Nanobody variants against a Planococcus sigma-70 region 2 protein

The target is the RNA polymerase sigma-70 region 2 domain-containing protein from Planococcus.

Target sequence: MTTDGQLLERLKFRDRTALESIYDEYYLLLWKACYRKFNDQAECERVLTEVFRQLWECPQQFSGDRRLVFYLIECTNNTMARLKRETQCQ

Starting nanobody, numbered sequentially along the chain: QWQLVESGGGLVQAGGSLRLSCTASGFTFDPALMGWYRQTAGNEREWVAFITRKGKTLYADSVKGRFTISRDNAKNTVYLQMNSLKPEDTAVYYCAAKISLGEGRSWGQGTPVTVSS

Predicted starting complex, target first:
């Protein structure tokens, strides 16, 4: 049983400390990935806030055949694309 | 309420070192994320270094290898050790903290650093 698997199970039971542990483990990795593409601190903060909101609200979307980091990166990329479209509409 | 106070800025010659301190006061002494930003005249604040509550760090490419962020929980203080300073490091340095997920960032007042050639 991996540490990530245990954290996802605890999230499904609304354990906020599991969310904090995932943040501690992955936030900086996700920040680096986001900043490399956006090069904009405020936008990266917006993106990662939304990623962790989705993780809290819908942890099932981060479960599956892939490791947690894959779903976190995928959510980050999708959120960047969505918010970029919204910003371009002014 | 969070209050962050930066100190340790000043004038230093190129190649020199400075250590910035950021002391936090408030209800919790374990912010989820702390970091340093810097700002030059006419520009937006730019990220310099981050540290998590577990001690993971990340540095901007422009300072990697020269700057070290660290924290001392007993003193509620985060440090930025700046070595091999260059004139382009001249800026007002700001400390920032994020106490919990979903909360906004708290800023200090800034401490000016000037690196002369």
């Amino acid at each position: 049983m991996t540490t990530d698997g245990q954290l996802l199970e605890r999230l499904k039971f609304r354990d906020r400390t599991a969310l904090e542990s995932i943040y501690d483990e992955y936030y900086l990795l996700l920040w680096k990935a986001c900043y490399r593409k956006f090069n904009d601190q405020a936008e990266c903060e917006r993106v990662l806030t939304e990623v962790f909101r989705q993780l809290w609200e819908c942890p099932q979307q981060f479960s599956g055949d892939r490791r947690l980091v894959f779903y976190l990166i995928e959510c980050t990329n999708n959120t960047m694309a969505r918010l970029k479209r919204e910003t371009q509409c002014q | 309420q969070w209050q962050l106070v930066e100190s340790g800025g000043g004038l230093v010659q190129a190649g020199g070192s400075l250590r910035l301190s950021c002391t936090a006061s408030g209800f919790t002494f374990d912010p989820a994320l702390m970091g340093w930003y810097r700002q030059t005249a006419g520009n937006e604040r730019e990220w310099v270094a981050f540290i998590t509550r577990k001690g993971k760090t990340l540095y901007a490419d422009s300072v990697k290898g020269r700057f070290t962020i660290s924290r001392d929980n007993a003193k509620n203080t985060v440090y930025l050790q700046m070595n091999s300073l260059k004139p382009e490091d001249t800026a007002v340095y700001y400390c920032a903290a994020k106490i919990s997920l979903g909360e906004g960032r708290s800023w200090g007042q800034g401490t000016p650093v000037t690196v002369s050639s």

All structures and binding outcomes here are computed predictions, and none has been measured.

Step 1. In the nanobody's CDR3, R105 forms a salt bridge with target E45. What does the mutation R105P do?

Result: Predicted affinity falls, so the starting nanobody remains the working design. Proline makes no steady contact, and framework residues R45 and W47 lose their backbone hydrogen bonds to target Q41. The cost may therefore extend beyond the missing charge pair.

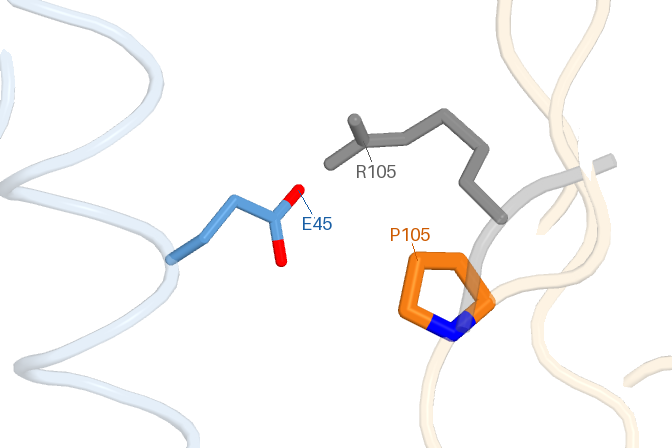
R105P near target E45, with the old side chain gray, the new one orange and the target's residues blue. Throughout, dashed lines are the polar contacts of just the one model drawn; some don't hold up in repeat predictions, and the text doesn't count them.

Step 2. Nanobody T52 rests against target L28, while R53, K56 and K98 pair with the target's acidic D24, E25 and E45, respectively. How do T52A, R53P, K56S and K98E fare together?

Result: The variant ranks far lower, with no reliable bound structure. Removing positive partners from an acidic surface is a plausible cause, though no single mutation can be blamed.

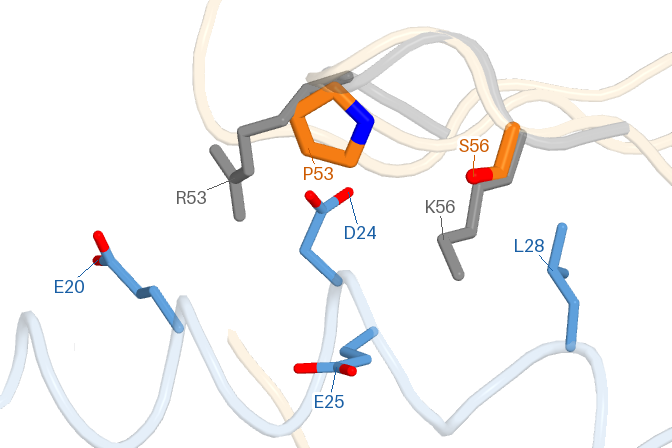
K56S and R53P with target E20, D24, E25 and L28.

Step 3. What if T52R alone replaces the CDR2 threonine that touches target L28?

Result: Predicted affinity falls steeply. Arginine keeps the L28 contact and adds a salt bridge to target D24. Nanobody W47 gains a backbone hydrogen bond to target Y35, but both it and R45 let go of target Q41. Fitting in the long side chain may displace the framework.

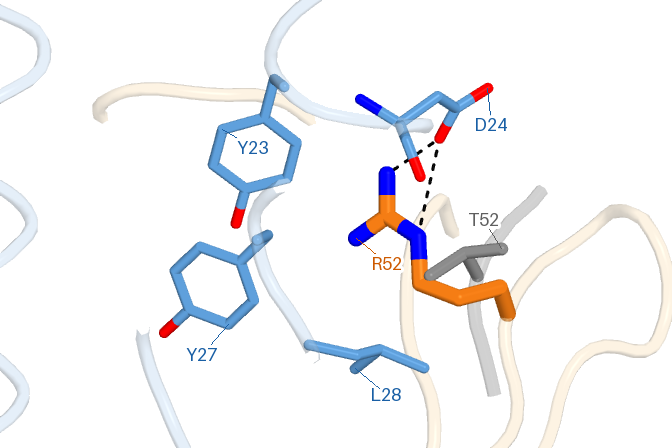
T52R among target Y23, D24, Y27 and L28.

Step 4. Nanobody R53 pairs with target D24, and L58 lies against target L28, W31 and K32. What follows from R53Y with L58F?

Result: This is a much poorer predicted binder that cannot be placed with confidence. The lost charge, the bulky rings or both could be responsible.

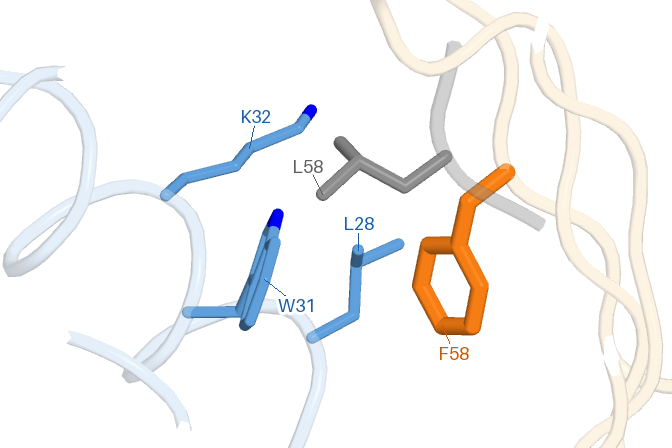
L58F beside target L28, W31 and K32.

Step 5. F50 in CDR2 contacts target L28 and W31. How does F50M compare?

Result: The ranking is about the same, and F50 stays. Methionine reaches the same residues, although framework Y37 loses touch with target Q41. A flexible hydrophobic side chain seems able to stand in for the ring.

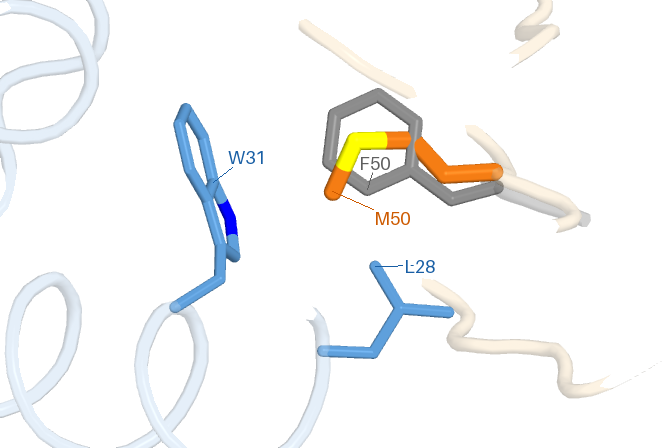
F50M beside target L28 and W31.

Step 6. A32 in CDR1 touches target Y23. What is the effect of A32W?

Result: Predicted affinity rises, and A32W enters the working design. Tryptophan spans target L19, E20 and Y23, while nanobody L101 trades target L19 for F52. The large ring probably helps by burying surface that alanine cannot reach.

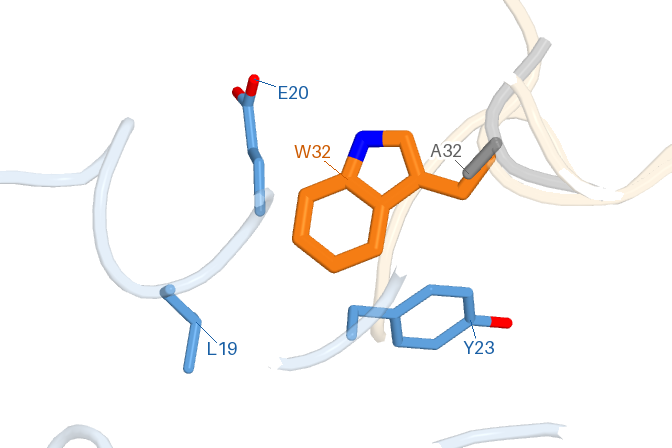
A32W with target L19, E20 and Y23.

Step 7. Nanobody W32 now covers that patch, L33 touches target Y27, T52 meets target L28, and R105 pairs with target E45. What comes of W32A, L33M, T52F and R105P?

Result: The combination ranks far lower, and its binding geometry is uncertain. It undoes the tryptophan gain and repeats the mutation from step 1, and a ring at position 52 may add crowding.

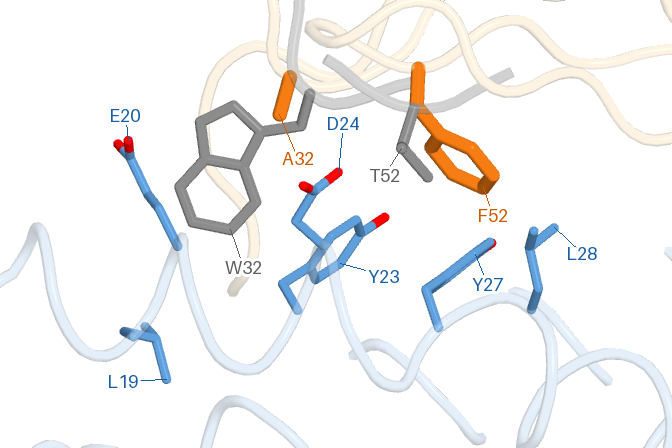
T52F and W32A with target L19, E20, Y23, D24, Y27 and L28.

Step 8. What happens when W32S alone replaces the ring lying on target L19, E20 and Y23?

Result: Serine gives a poorer predicted binder. It keeps only the Y23 contact, and nanobody R53 loses a salt bridge it has been making with target E20, although L101 regains target L19. This supports the idea that covering the patch matters.

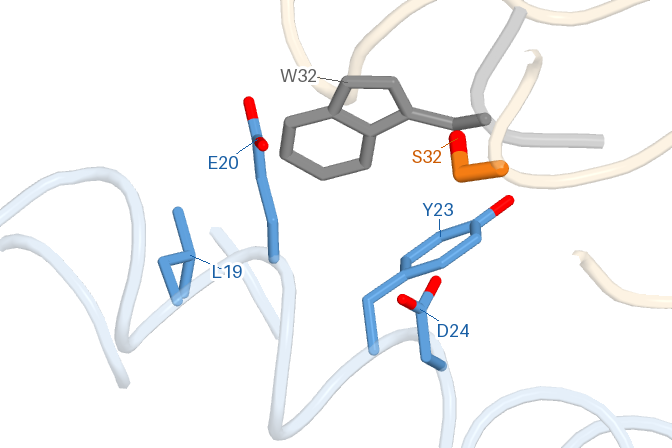
W32S with target L19, E20, Y23 and D24.

Step 9. K54 in CDR2 leans on target D24, while I99 in CDR3 has no steady target contact. How does K54G with I99R rank?

Result: It ranks higher, and both mutations are carried forward. G54 makes a backbone hydrogen bond to target D24, and nanobody T52 gains a hydrogen bond to the same residue. R99 finds no steady partner. Glycine may let the loop settle closer, but arginine could also contribute through long-range attraction to the acidic target.

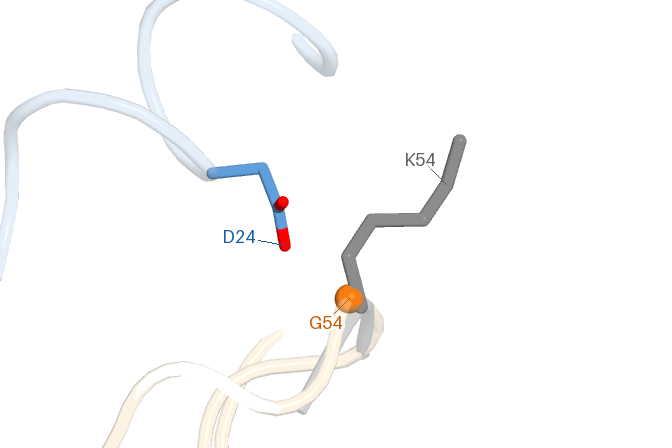
K54G beside target D24.

Step 10. Nanobody W32 covers target L19, E20 and Y23, and K56 forms a salt bridge with target E25. What do W32K and K56I do?

Result: Predicted affinity falls sharply, and no dependable complex emerges. Giving up both the ring's packing and a charge pair is a likely explanation.

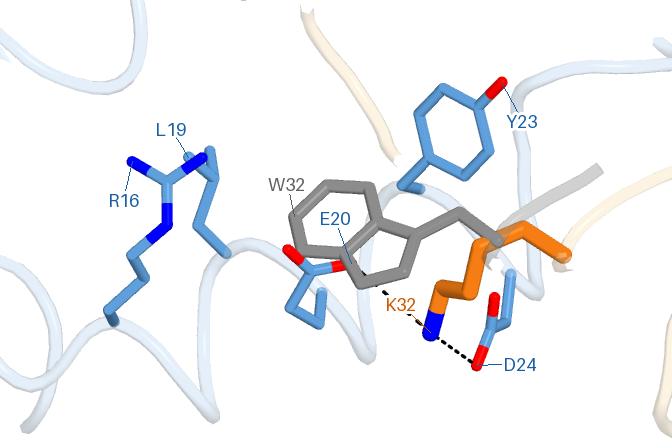
W32K with target R16, L19, E20, Y23 and D24.

Step 11. W32 and K56 hold those same contacts, while in CDR3 S100 grazes target R16 and E103 has no steady partner. What about W32P, K56R, S100L and E103P?

Result: This is a better predicted binder, and all four mutations join the working design. P32 touches only target Y23, but L100 now covers target L19, E20 and Y23. R56 keeps the bridge to target E25, and P103 meets target T49. Nanobody L33, T52 and K98 add packing against target Y23, D24 and Y27, respectively. Leucine appears to take over the tryptophan's job, though the individual contributions cannot be separated.

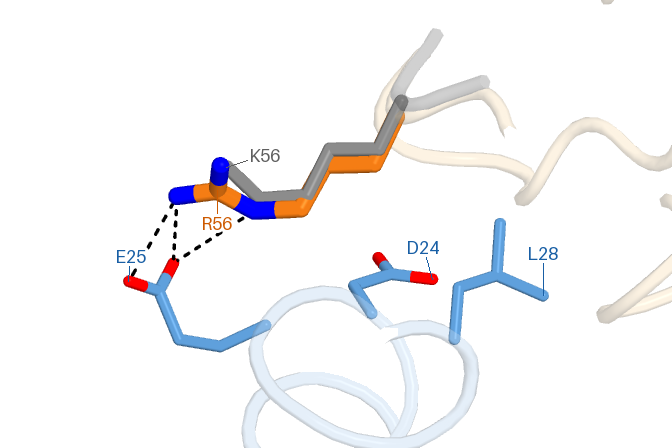
K56R near target D24, E25 and L28.

Step 12. Nanobody P32 touches target Y23, L33 spans target Y23, Y27 and L28, T52 meets target D24 and L28, and R56 pairs with target E25. How do P32A, L33M, T52F and R56K fare?

Result: They rank far lower, without a trustworthy bound structure. L33M and T52F also appear in step 7, which suggests that one or both fit poorly along this helix.

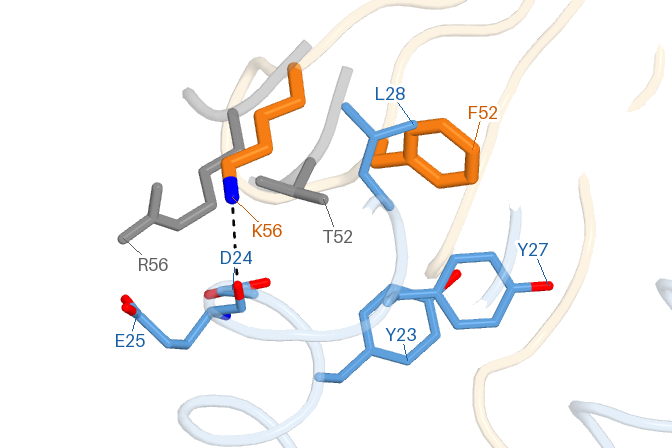
R56K and T52F with target Y23, D24, E25, Y27 and L28.

Step 13. With nanobody L33 against target Y23, Y27 and L28, and R105 paired with target E45, what do L33Y and R105L bring?

Result: The variant is a much poorer predicted binder. Y33 retains only target Y27, and L105 merely brushes E45. Nanobody K98 gains a hydrogen bond to target T49, but L101 leaves target F52. Tyrosine may be too large for leucine's niche, and the lost charge may add to the cost.

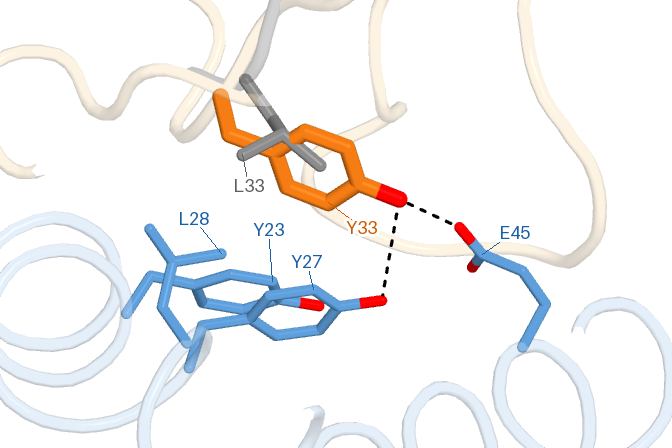
L33Y with target Y23, Y27, L28 and E45.

Step 14. L58 in CDR2 sits against target L28, W31 and K32. What does L58Y change?

Result: Predicted affinity falls. Tyrosine touches the same residues, so the contacts do not explain the drop. Leucine's shape may simply fit better.

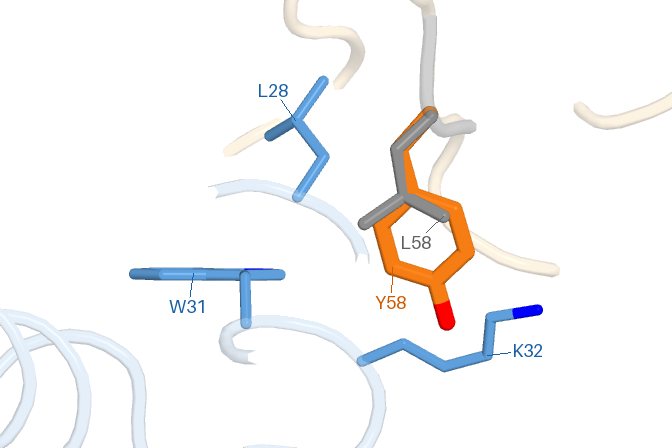
L58Y beside target L28, W31 and K32.

Step 15. Nanobody R105 still bridges to target E45. How does R105P fare in the current working design?

Result: Predicted affinity is essentially unchanged, and R105 is retained. Proline rests against E45, framework Y37 contacts target Q41, and hydrogen bonds form from the R53 backbone to target D24 and from K98 to target Y27. The contrast with step 1 suggests that the remodelled loops depend less on this salt bridge.

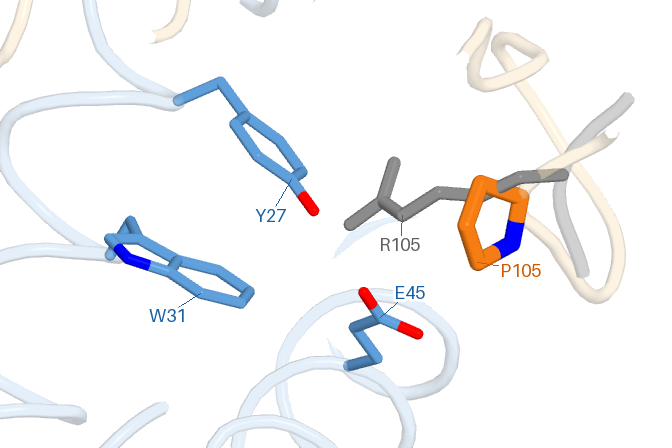
R105P with target Y27, W31 and E45.

Step 16. Nanobody F50 contacts target L28 and W31, T52 meets target D24 and L28, R99 grazes target Y23, and G104 makes a backbone hydrogen bond to target E45. What follows from F50R, T52E, R99L and G104K?

Result: The variant ranks far lower, and its placement is unresolved. A charge on the hydrophobic patch and an acid beside target D24 are both plausible liabilities.

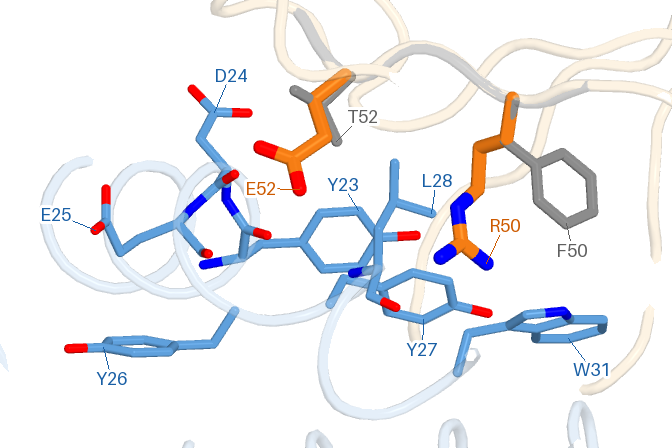
F50R and T52E, overlaid on the working design's pose, with target residues including D24, L28 and W31.

Step 17. Nanobody P32 rests on target Y23, which R99 lightly touches, while G104 and R105 both engage target E45. What is the effect of P32A, R99G, G104T and R105S?

Result: This is a poorer predicted binder. The Y23 contacts persist, but T104 has no steady partner and S105 hardly reaches E45. Nanobody K98 leaves target Y27, while Y37 gains target Q41. Since step 15 tolerates losing the salt bridge, the further loss of the backbone bond may matter, though it is not tested alone.

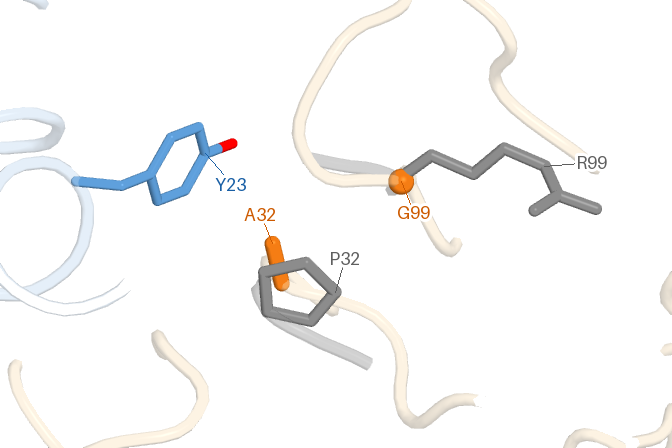
P32A and R99G beside target Y23.

Step 18. In the working design, R53 forms a salt bridge with target E20. How does R53I compare?

Result: The two rank about level, so R53 stays. Isoleucine gives up the bridge but makes a backbone hydrogen bond to target D24. That bond may compensate, or the charge pair may contribute little.

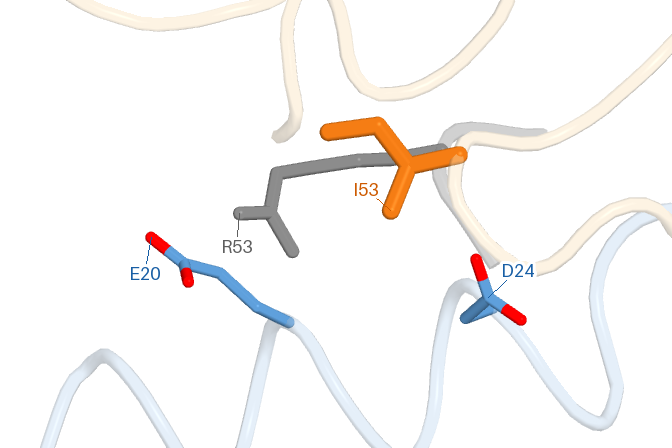
R53I near target E20 and D24.

Step 19. Nanobody R56 pairs with target E25, L58 contacts target L28, W31 and K32, K98 lies on target Y27, and R99 brushes target Y23. What do R56L, L58N, K98M and R99E do together?

Result: Predicted affinity falls a long way, with no convincing bound arrangement. Likely causes are the shift toward negative charge against an acidic surface and the polar asparagine on a hydrophobic patch.

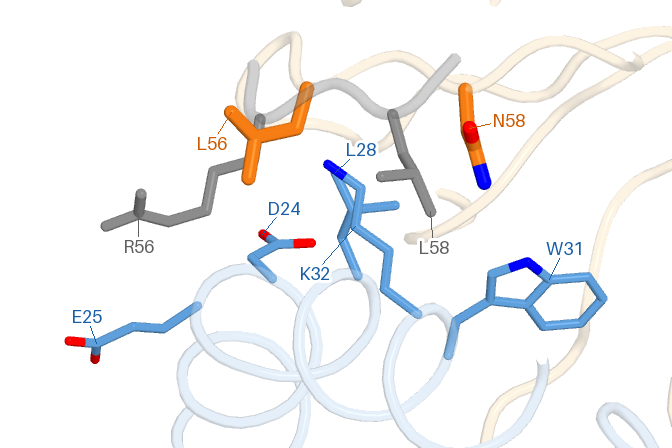
L58N and R56L with target D24, E25, L28, W31 and K32.

The best design overall is the working design from step 11. It carries A32P, K54G, K56R, I99R, S100L and E103P relative to the start, ranks far higher, and has a confidently predicted interface.

Final nanobody: QWQLVESGGGLVQAGGSLRLSCTASGFTFDPPLMGWYRQTAGNEREWVAFITRGGRTLYADSVKGRFTISRDNAKNTVYLQMNSLKPEDTAVYYCAAKRLLGPGRSWGQGTPVTVSS

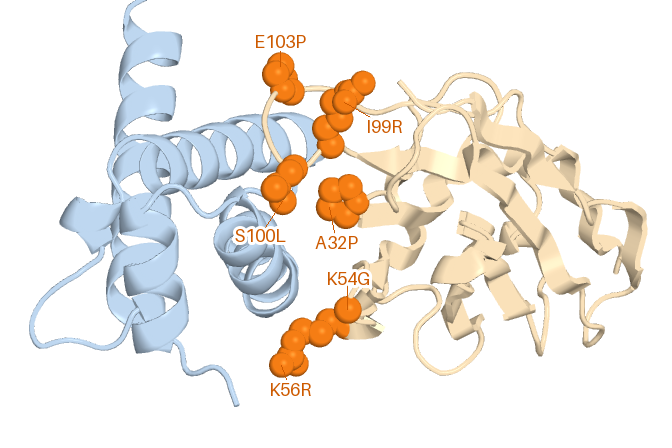
The whole final complex, with the target pale blue, the nanobody pale orange and side chains that differ from the start as orange spheres.

The predictions favor a binder that lays well-fitted hydrophobic side chains along the target's helical face. Nanobody L33 meets target Y23, Y27 and L28, while L58 and either phenylalanine or methionine at position 50 cover target L28 and W31. Framework W47 lies on target W31 and Y35 and, with R45, holds target Q41 through backbone hydrogen bonds. The target patch of L19, E20 and Y23 appears to reward a sizeable hydrophobic group, supplied by W32 or L100, and nanobody L101 and P103 extend the packing to target F52, W56 and T49.

Around this core, the favored designs complement the target's acids, with small T52 and G54 beside target D24, a positive residue at 56 for target E25, and the G104 backbone for target E45. The salt bridges from nanobody R53 and R105 each appear dispensable in the final design. The predictions argue against bulky residues at 52, aromatic rings at 58 and probably 33, and combinations that strip positive charge or put polar side chains into the hydrophobic core.